Antibody Fv variants against a Mycolicibacterium ferredoxin-type protein

Target, a 2Fe-2S ferredoxin-type domain-containing protein from Mycolicibacterium: MGALGRLRRLVARDDGTPPATPRIPEFTVYLDRSQRELAVAQDVSVLEAIEAAGVEAPNSCRNGICGSCETRIISGAPVHRDWYLDDEQRRSGAVMTICVSRAEPGSHLVLDL

Starting Fv, with its heavy chain (HC) and light chain (LC) each numbered sequentially: VH: QVQLVQSGAEVKKPGSSVKVSCKASGGIFGDPLTSWVRQAPGQGLEWMGWIIPISGNTNYAQKFQGRVIITADESSNTAYMELNSLKSEDTAVYYCAKLVRITSRGGRSITTNTGIIWGQGTMVTVSS VL: DIVLTQTPLSLPVSLGDQASISCRSSQSLVGSSGNTFLHWYLQKPGQSPKLLIYKVSNLFSGVPDRFSGSGSGTDFTLKISRVEAEDLGVYFCSQLSTDLRLTFGAGTKLELK

Here is the predicted structure of the unmutated complex.
Amino acid sequence: MGALGRLRRLVARDDGTPPATPRIPEFTVYLDRSQRELAVAQDVSVLEAIEAAGVEAPNSCRNGICGSCETRIISGAPVHRDWYLDDEQRRSGAVMTICVSRAEPGSHLVLDL
Amino acid sequence: QVQLVQSGAEVKKPGSSVKVSCKASGGIFGDPLTSWVRQAPGQGLEWMGWIIPISGNTNYAQKFQGRVIITADESSNTAYMELNSLKSEDTAVYYCAKLVRITSRGGRSITTNTGIIWGQGTMVTVSS
Amino acid sequence: DIVLTQTPLSLPVSLGDQASISCRSSQSLVGSSGNTFLHWYLQKPGQSPKLLIYKVSNLFSGVPDRFSGSGSGTDFTLKISRVEAEDLGVYFCSQLSTDLRLTFGAGTKLELK
């Protein structure tokens, strides 16, 4: 007759709390001088991600207007959302305003920070 | 090209309020900043404050703090300035002014640099 | 706040004269990226101000090349090489600070002798 394998292992408090749903980064950024890799989430600015990593970056208005957060790009293509840079600067891809500008989803920027 | 059209002239009694509208046409997505500036008769230009419509963030000149409310309706591209507790010294032309991107002069390339354009002005007269 | 001091406050001219208007700021207007948000406007009687020159020296669309702007740091100049009747009115300099506070010079009235 079958044993009743009464398993008293049942109530493990390992209740299988599901792992937190990972936040999918929109793109990634490498800070060349700080040697830091960052994931930039859809609802977070590049500047905010940099600050959250403990790296200082120049800023003031944080609205893409004053130009204080202009940052040199070592590689990668920005998506410009500022009101500061002129067309030549935008075409060059040499700088971006990290407080508002981004990169294409799934892409990678290397910044001189 | 952005054009700014303001609401019509108003005559108000002391102690009342006025709300002036400023509608942008020709639409710029992410409209970054709209300022309100007034000019009393025979006087210079006096900045009152601004709004960044997409975020709703505002900043007011200290002189108007507590009396001015600047709002925006992003869906209609319209900003508003309300000035409360009006006095005769508030008689002025009220302008909205908007930060714009500017096309480079004389070339085919589109160059974006910041500058400011102005609405036509709204005369507000406060008299008893 | 940054104070802009214009001189002269009144500038009587004859048509065809050269005119020069000064704007001095209480502190340097050079931003961290080297850009300077110093602008010039003309206001004719009964009209709103119209942009003439943005960022020190760039002529706005439709502005004749008899107008020029120059300067750096704290000292800025607007010049008209040959004054025409349509140039009469009040000239204002303005600046937008890095915390986005807008200030204006008191104005210079260009008027016939």
């Amino acid at each position: 007759m079958g044993a009743l394998g009464r398993l008293r292992r049942l109530v493990a408090r390992d209740d299988g709390t599901p792992p937190a749903t990972p936040r999918i980064p929109e793109f990634t950024v490498y800070l060349d001088r700080s040697q830091r890799e960052l994931a930039v989430a859809q609802d977070v600015s590049v500047l905010e991600a940099i600050e959250a990593a403990g790296v200082e970056a120049p800023n003031s208005c944080r609205n893409g207007i004053c130009g204080s957060c202009e940052t040199r790009i070592i590689s990668g293509a920005p998506v410009h959302r500022d009101w500061y840079l002129d067309d030549e600067q935008r075409r060059s891809g040499a700088v971006m305003t990290i407080c508002v500008s981004r990169a294409e989803p799934g892409s990678h920027l290397v910044l001189d920070l | 090209q952005v054009q700014l059209v303001q609401s019509g002239a108003e005559v108000k009694k002391p102690g009342s309020s006025v709300k002036v509208s400023c509608k942008a046409s020709g639409g710029i997505f992410g409209d970054p900043l709209t300022s309100w500036v007034r000019q009393a008769p025979g006087q210079g230009l006096e900045w009152m404050g601004w709004i960044i419509p997409i975020s709703g963030n505002t900043n007011y000149a200290q002189k108007f703090q507590g009396r001015v409310i600047i709002t925006a309706d992003e869906s209609s591209n319209t900003a508003y300035m309300e000035l409360n507790s009006l006095k005769s010294e508030d008689t002025a032309v009220y302008y909205c002014a908007k930060l714009v991107r500017i096309t480079s002069r004389g070339g085919r390339s589109i160059t974006t640099n910041t500058g400011i354009i102005w609405g036509q002005g709204t005369m507000v007269t406060v008299s008893s | 706040d940054i104070v802009l001091t214009q001189t002269p406050l009144s500038l009587p001219v004859s048509l065809g004269d050269q005119a020069s208007i000064s704007c001095r700021s209480s502190q340097s207007l050079v931003g961290s990226s080297g850009n300077t948000f110093l602008h010039w406007y003309l206001q004719k009687p009964g009209q709103s101000p119209k942009l003439l020159i943005y960022k020190v020296s760039n002529l706005f669309s439709g502005v004749p090349d008899r107008f020029s702007g120059s300067g750096s740091g704290t000292d800025f100049t607007l010049k008209i090489s040959r004054v025409e009747a349509e140039d009469l009115g009040v000239y204002f300099c303005s600046q937008l600070s890095t915390d986005l506070r807008l200030t204006f010079g008191a104005g210079t009235k260009l008027e016939l002798k």

All structures and binding outcomes here were predictions, with no laboratory measurement behind them.

The first variant carried LC F37→W in CDR-L1 and was predicted to be advantageous over the starting design. The phenylalanine had rested against target C66 and Y84. Tryptophan gave up C66, stayed against Y84 and formed a hydrogen bond to the backbone of target I65. Its indole NH, a donor that phenylalanine lacks, was a likely source of the gain. Nearby, LC S32 and S33 reached target E70 while LC S33 and N35 lost some contact with target Y84, and HC L99 met target W83. This variant became the incumbent.

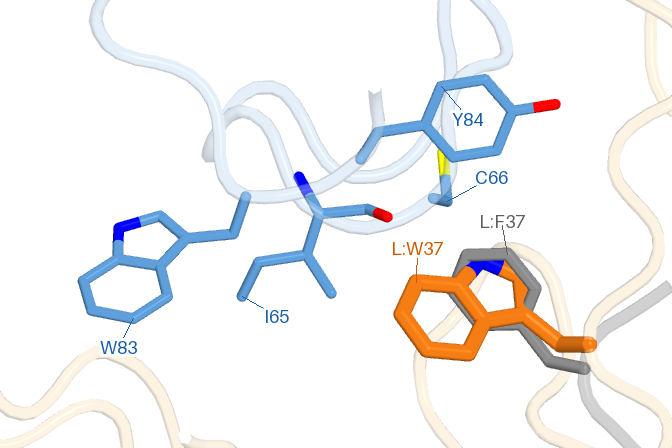
LC F37→W, with the old side chain in gray, the new one in orange, and target I65, C66, W83 and Y84 in blue. In every panel, a dashed line is a polar contact in that particular model; only those that persist from model to model count as bonds in the text.

LC L100→W, in CDR-L3, was predicted to be severely damaging. Leucine had nestled against C61 and I65 in a cysteine-bearing loop of the target, whereas the tryptophan variant could not be placed with confidence. The indole may have been too large for that spot, though there was no reliable structure to confirm a clash. The incumbent stayed.

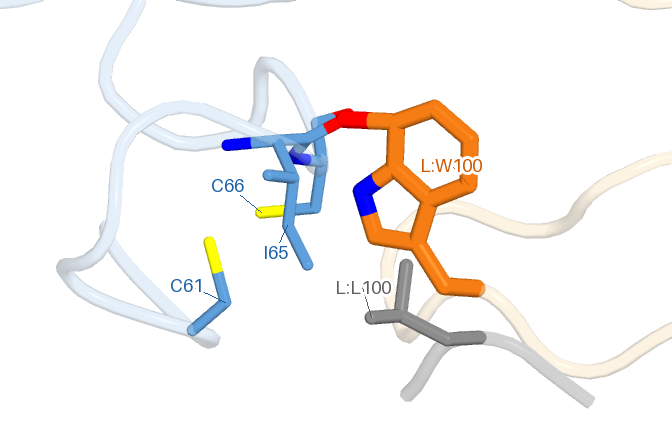
LC L100→W beside target C61, I65 and C66.

Pairing HC F29→S in CDR-H1 with HC T114→K in CDR-H3 was damaging in the prediction. HC position 29 only grazed target W83 with either side chain. HC T114 had leaned on that tryptophan, but lysine found no lasting partner. The light chain also lost contacts, including the bond from LC W37 to target I65. A long, charged side chain plausibly suited the W83 surface poorly, although losing HC F29 could also have unsettled its own loop. Neither replacement was kept.

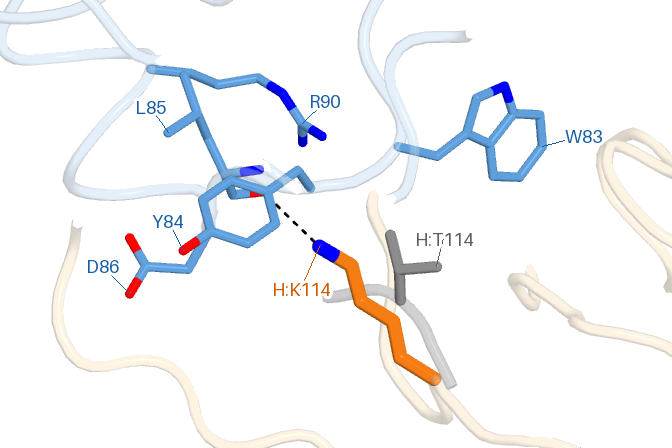
HC T114→K with target W83, Y84, L85, D86 and R90.

HC G30→D in CDR-H1 and LC S32→I in CDR-L1 were together predicted to be advantageous. Glycine had scarcely reached target W83, and aspartate supplied a side chain to lie against it. Isoleucine kept the serine's contact with target E70 and added a hydrogen bond to it through its own backbone. Elsewhere, HC T112 formed a backbone-to-backbone bond with target D87 and LC L100 reached target C66, while HC L99 left W83. Either replacement could have seated the loops better, and both passed into the new incumbent.

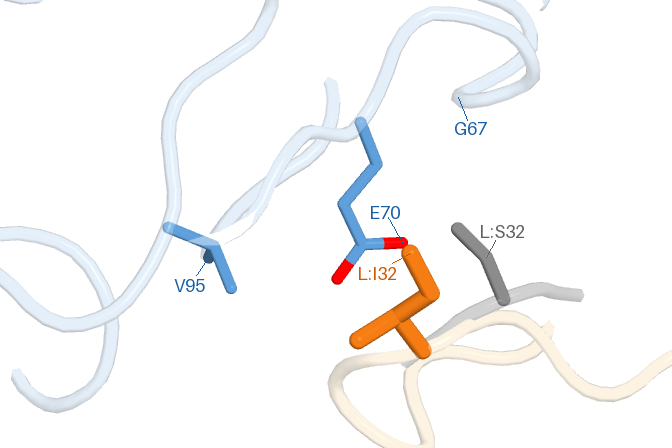
LC S32→I near target G67, E70 and V95.

The prediction for HC D30→M with HC L99→Y, in CDR-H3, was strongly damaging. Methionine still lay against target W83, but tyrosine lost the leucine's contact with target I65 and gained nothing steady in return. HC T112 lost its backbone pairing with target D87, HC N113 left target D86, and LC I32 lost its bond to target E70. A new bond from LC S33 to target Q89 evidently did not compensate. A poor fit of the larger ring beside I65 was plausible, but its effect could not be separated from that of the methionine. The pair was dropped.

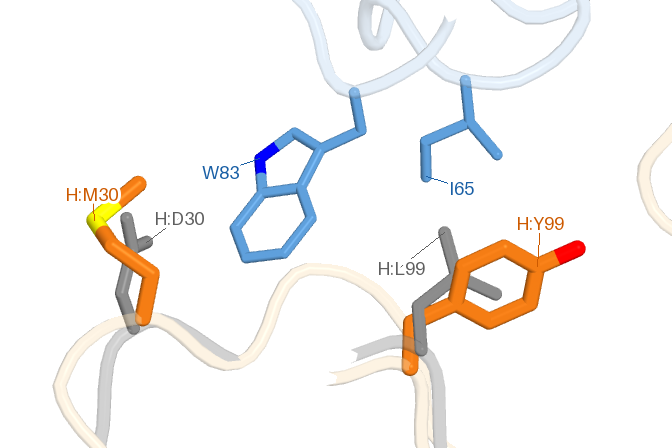
HC D30→M and HC L99→Y with target I65 and W83.

Two CDR-H3 replacements, HC I110→V and HC T112→Y, were predicted to be damaging. Valine, like isoleucine, only brushed target D87. Tyrosine lay against D87 and still bonded to it through its backbone, but the threonine's pairing with the D87 main chain was gone. Contact from a bulky ring may have been a poor exchange for that close alignment, although the valine could have contributed. The incumbent was unchanged.

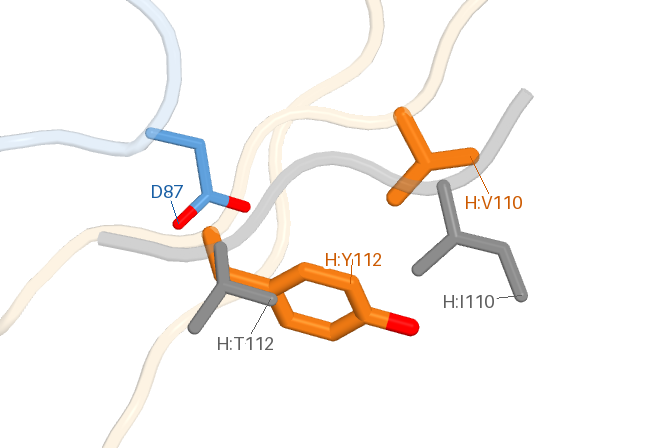
HC T112→Y and HC I110→V with target D87.

On its own, HC R101→F in CDR-H3 was predicted to be severely damaging. Arginine had lain along target W83 and donated a hydrogen bond to the backbone of target D82, despite sitting near the like charge of target R90. Phenylalanine kept the W83 contact and removed the repulsion, but could not make the bond. HC T112 and N113 also lost contacts with target D87 and D86, respectively. The arginine's bond thus appeared to help position the whole loop, outweighing any electrostatic cost, and HC R101 was retained.

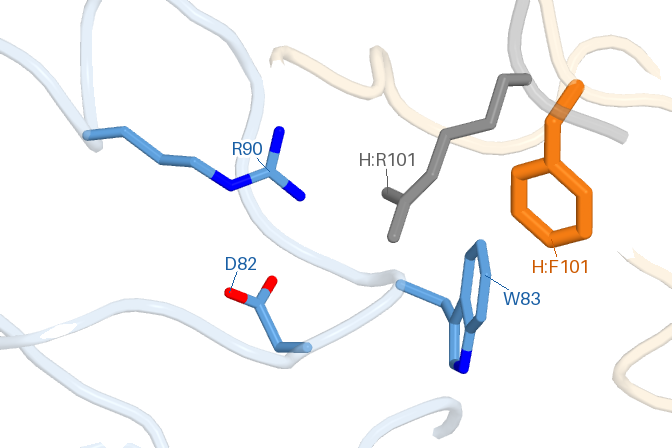
HC R101→F among target D82, W83 and R90.

LC S33→D in CDR-L1 came out as highly damaging in the prediction. Serine had bonded to target E70 through both its backbone and its hydroxyl. Aspartate touched target E70 and Y84 and found new hydrogen bonds to Y84 and Q89, but it set a negative charge beside the E70 carboxylate. Bonds from LC I32 to target E70, LC W37 to target I65 and HC T112 to the target D87 backbone disappeared. Exchanging a donor for a repelling charge probably explained the result, and the serine stayed.

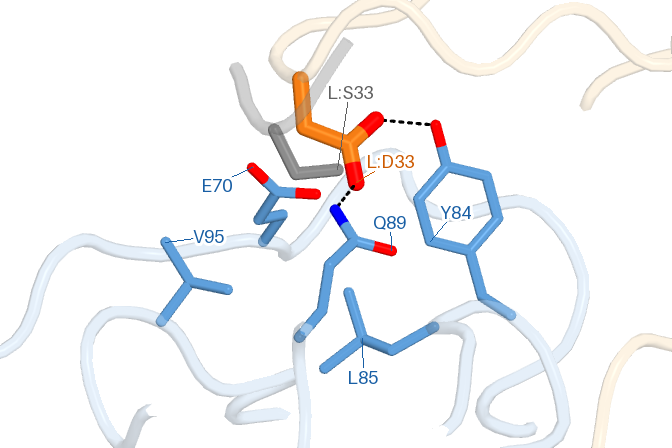
LC S33→D with target E70, Y84, L85, Q89 and V95.

A variant combining HC I110→M and HC T114→S, both in CDR-H3, was predicted to be advantageous. Methionine remained peripheral, skimming target R91 as well as D87. Serine did what threonine had done, touching target W83 and bonding to its backbone. The clearer changes lay elsewhere, as HC L99 regained W83 and the HC T112 backbone bonded to target R90. Removing two β-branched side chains may have let the loop settle, but the direct contacts explained little and singled out neither replacement. This variant took over as the incumbent.

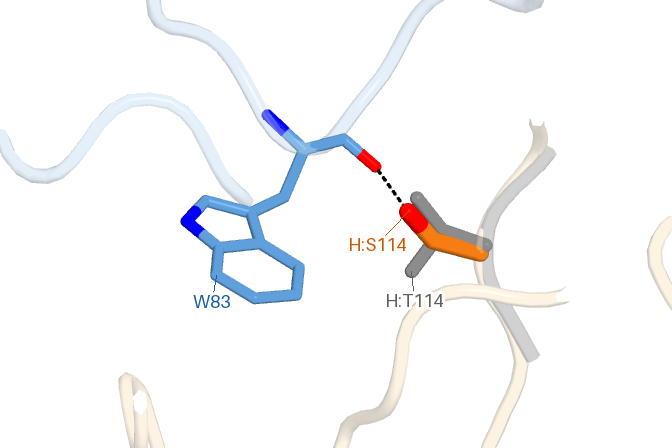
HC T114→S beside target W83.

HC R101→I together with LC T98→H, in CDR-L3, was predicted to be very damaging. Isoleucine kept contact with target W83 but lost the bond to the target D82 backbone, as phenylalanine had. Histidine preserved the backbone bond to target S60 but not the threonine's contact with target C66. HC L99 also came away from target I65 and W83, and HC T112 lost its main-chain pairing with target D87. The result fitted a need for the arginine's hydrogen bond, while the histidine's share remained unknown. Both replacements were discarded.

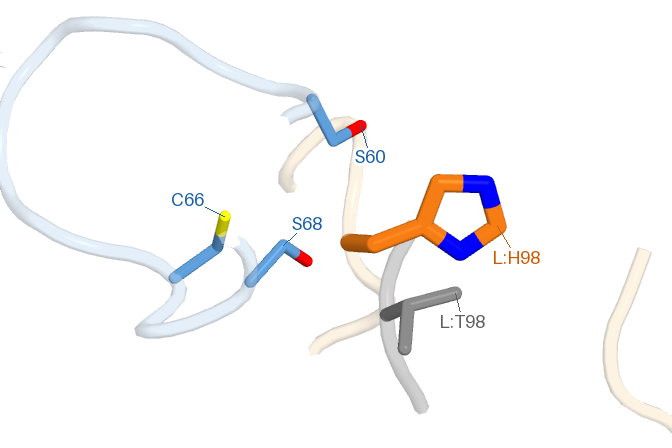
LC T98→H near target S60, C66 and S68.

HC S104→R and HC S109→R in CDR-H3 were predicted to be tolerated, leaving the variant about level with the incumbent. Neither serine had made a persistent contact, and HC R104 made none either. HC R109 reached target R91, where like-charge repulsion may have offset the added contact. With no clear gain, the serines were kept.

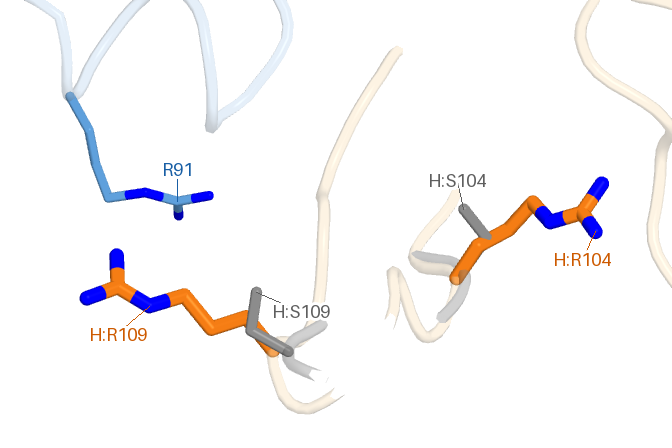
HC S109→R and HC S104→R with target R91.

For HC D30→N with HC S114→H, the predicted effect was damaging. Asparagine sat against target W83 as aspartate had. Histidine maintained the serine's interactions with W83 and extended to target Y84, while HC T112 lost its backbone bond to target R90. These modest changes did not clearly explain the outcome. The ring may have nudged CDR-H3, or the charge of HC D30 may have mattered. The incumbent held.

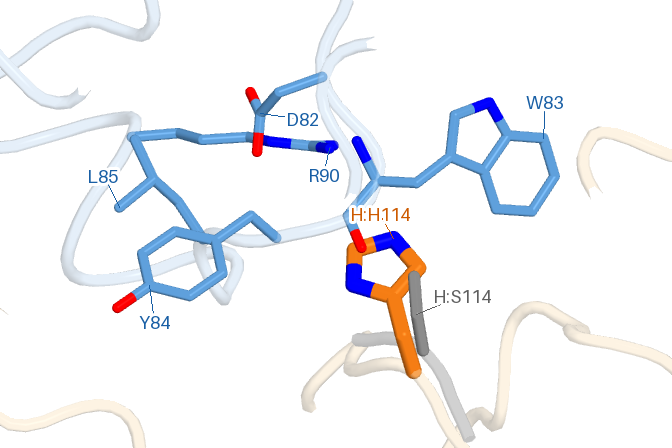
HC S114→H with target D82, W83, Y84, L85 and R90.

HC I52→F in CDR-H2, combined with LC L100→H, was predicted to be severely damaging. Phenylalanine met target N63 just as isoleucine had. Histidine stayed against target C61 and I65 but lost C66, as did the neighbouring LC T98. Bonds from HC T112 to target D87 and from LC I32 to target E70 also went. Alongside the tryptophan result, this suggested that the cysteine loop suited an aliphatic side chain better than a rigid ring at LC position 100, though HC F52 could have shared the blame. Neither was carried forward.

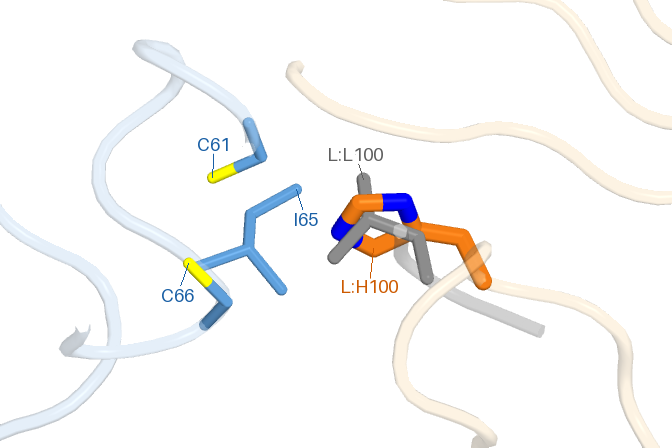
LC L100→H beside target C61, I65 and C66.

HC T112→Q with the reversion LC W37→F was strongly damaging by prediction. Threonine had held target D87 through backbone and side chain and had also bonded to target R90, whereas glutamine kept only a backbone bond to D87. Phenylalanine still touched target Y84 but lost both the hydrogen bond and the contact with target I65. LC I32 also left target E70, and LC N35 lost its backbone bond to target Y84. This agreed with the earlier gain from LC W37 alone, although the thinner network at HC position 112 probably mattered too. The variant was set aside.

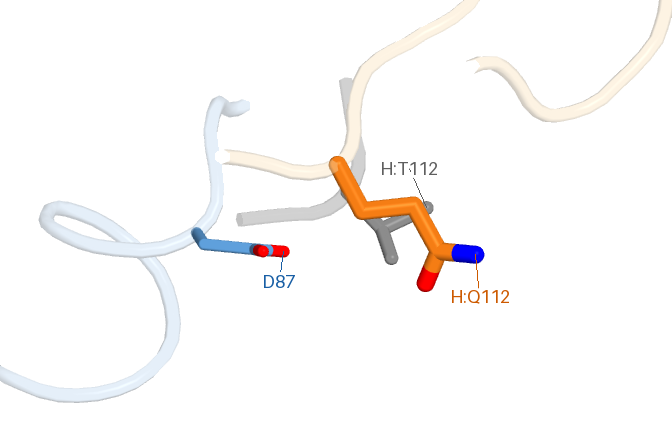
HC T112→Q with target D87.

The best design overall carried HC G30→D, HC I110→M, HC T114→S, LC S32→I and LC F37→W, a combination predicted to be highly advantageous over the start, with a confidently modelled interface. Its sequence was: VH: QVQLVQSGAEVKKPGSSVKVSCKASGGIFDDPLTSWVRQAPGQGLEWMGWIIPISGNTNYAQKFQGRVIITADESSNTAYMELNSLKSEDTAVYYCAKLVRITSRGGRSMTTNSGIIWGQGTMVTVSS VL: DIVLTQTPLSLPVSLGDQASISCRSSQSLVGISGNTWLHWYLQKPGQSPKLLIYKVSNLFSGVPDRFSGSGSGTDFTLKISRVEAEDLGVYFCSQLSTDLRLTFGAGTKLELK

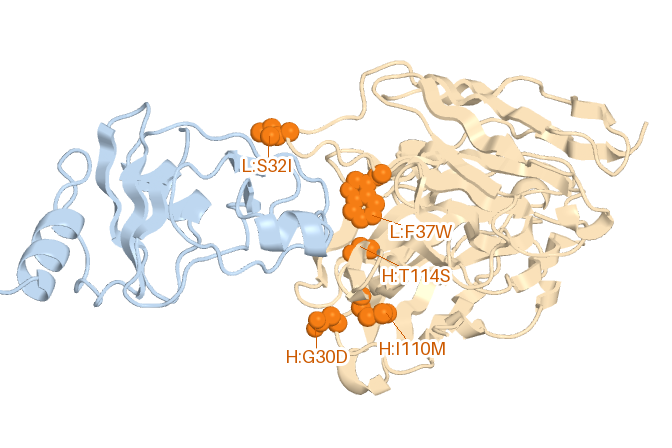
The whole final complex, with the target in pale blue, the binder in pale orange and the side chains that differ from the start as orange spheres.

Overall, the predictions favored a binder that combined nonpolar contact with hydrogen bonds to the exposed backbone of the target's loops. At the target's S60–C66 loop, that meant tryptophan at LC 37, bonding to the I65 backbone while resting on target Y84, and leucine at LC 100, both supported by single replacements. HC L99 and LC T98 completed this patch, with HC I52 against target N63, though these were only changed in pairs.

Around target D82 and W83, the predictions favored arginine at HC 101, which offered both a long surface and a donor for the backbone. Paired replacements pointed more tentatively to aspartate at HC 30, a small hydroxyl side chain at HC 114, and threonine at HC 112 aligned with target D87. At target E70, they favored a neutral donor, serine, at LC 33, with isoleucine beside it at LC 32. HC 104 and 109 appeared permissive.

The changes to avoid, by these predictions, were a negative charge beside target E70, loss of the side-chain donors at HC 101 or LC 37, and a bulky ring at LC 100. Larger side chains at HC 99, 112 and 114 were also suspect, even where they touched more of the target.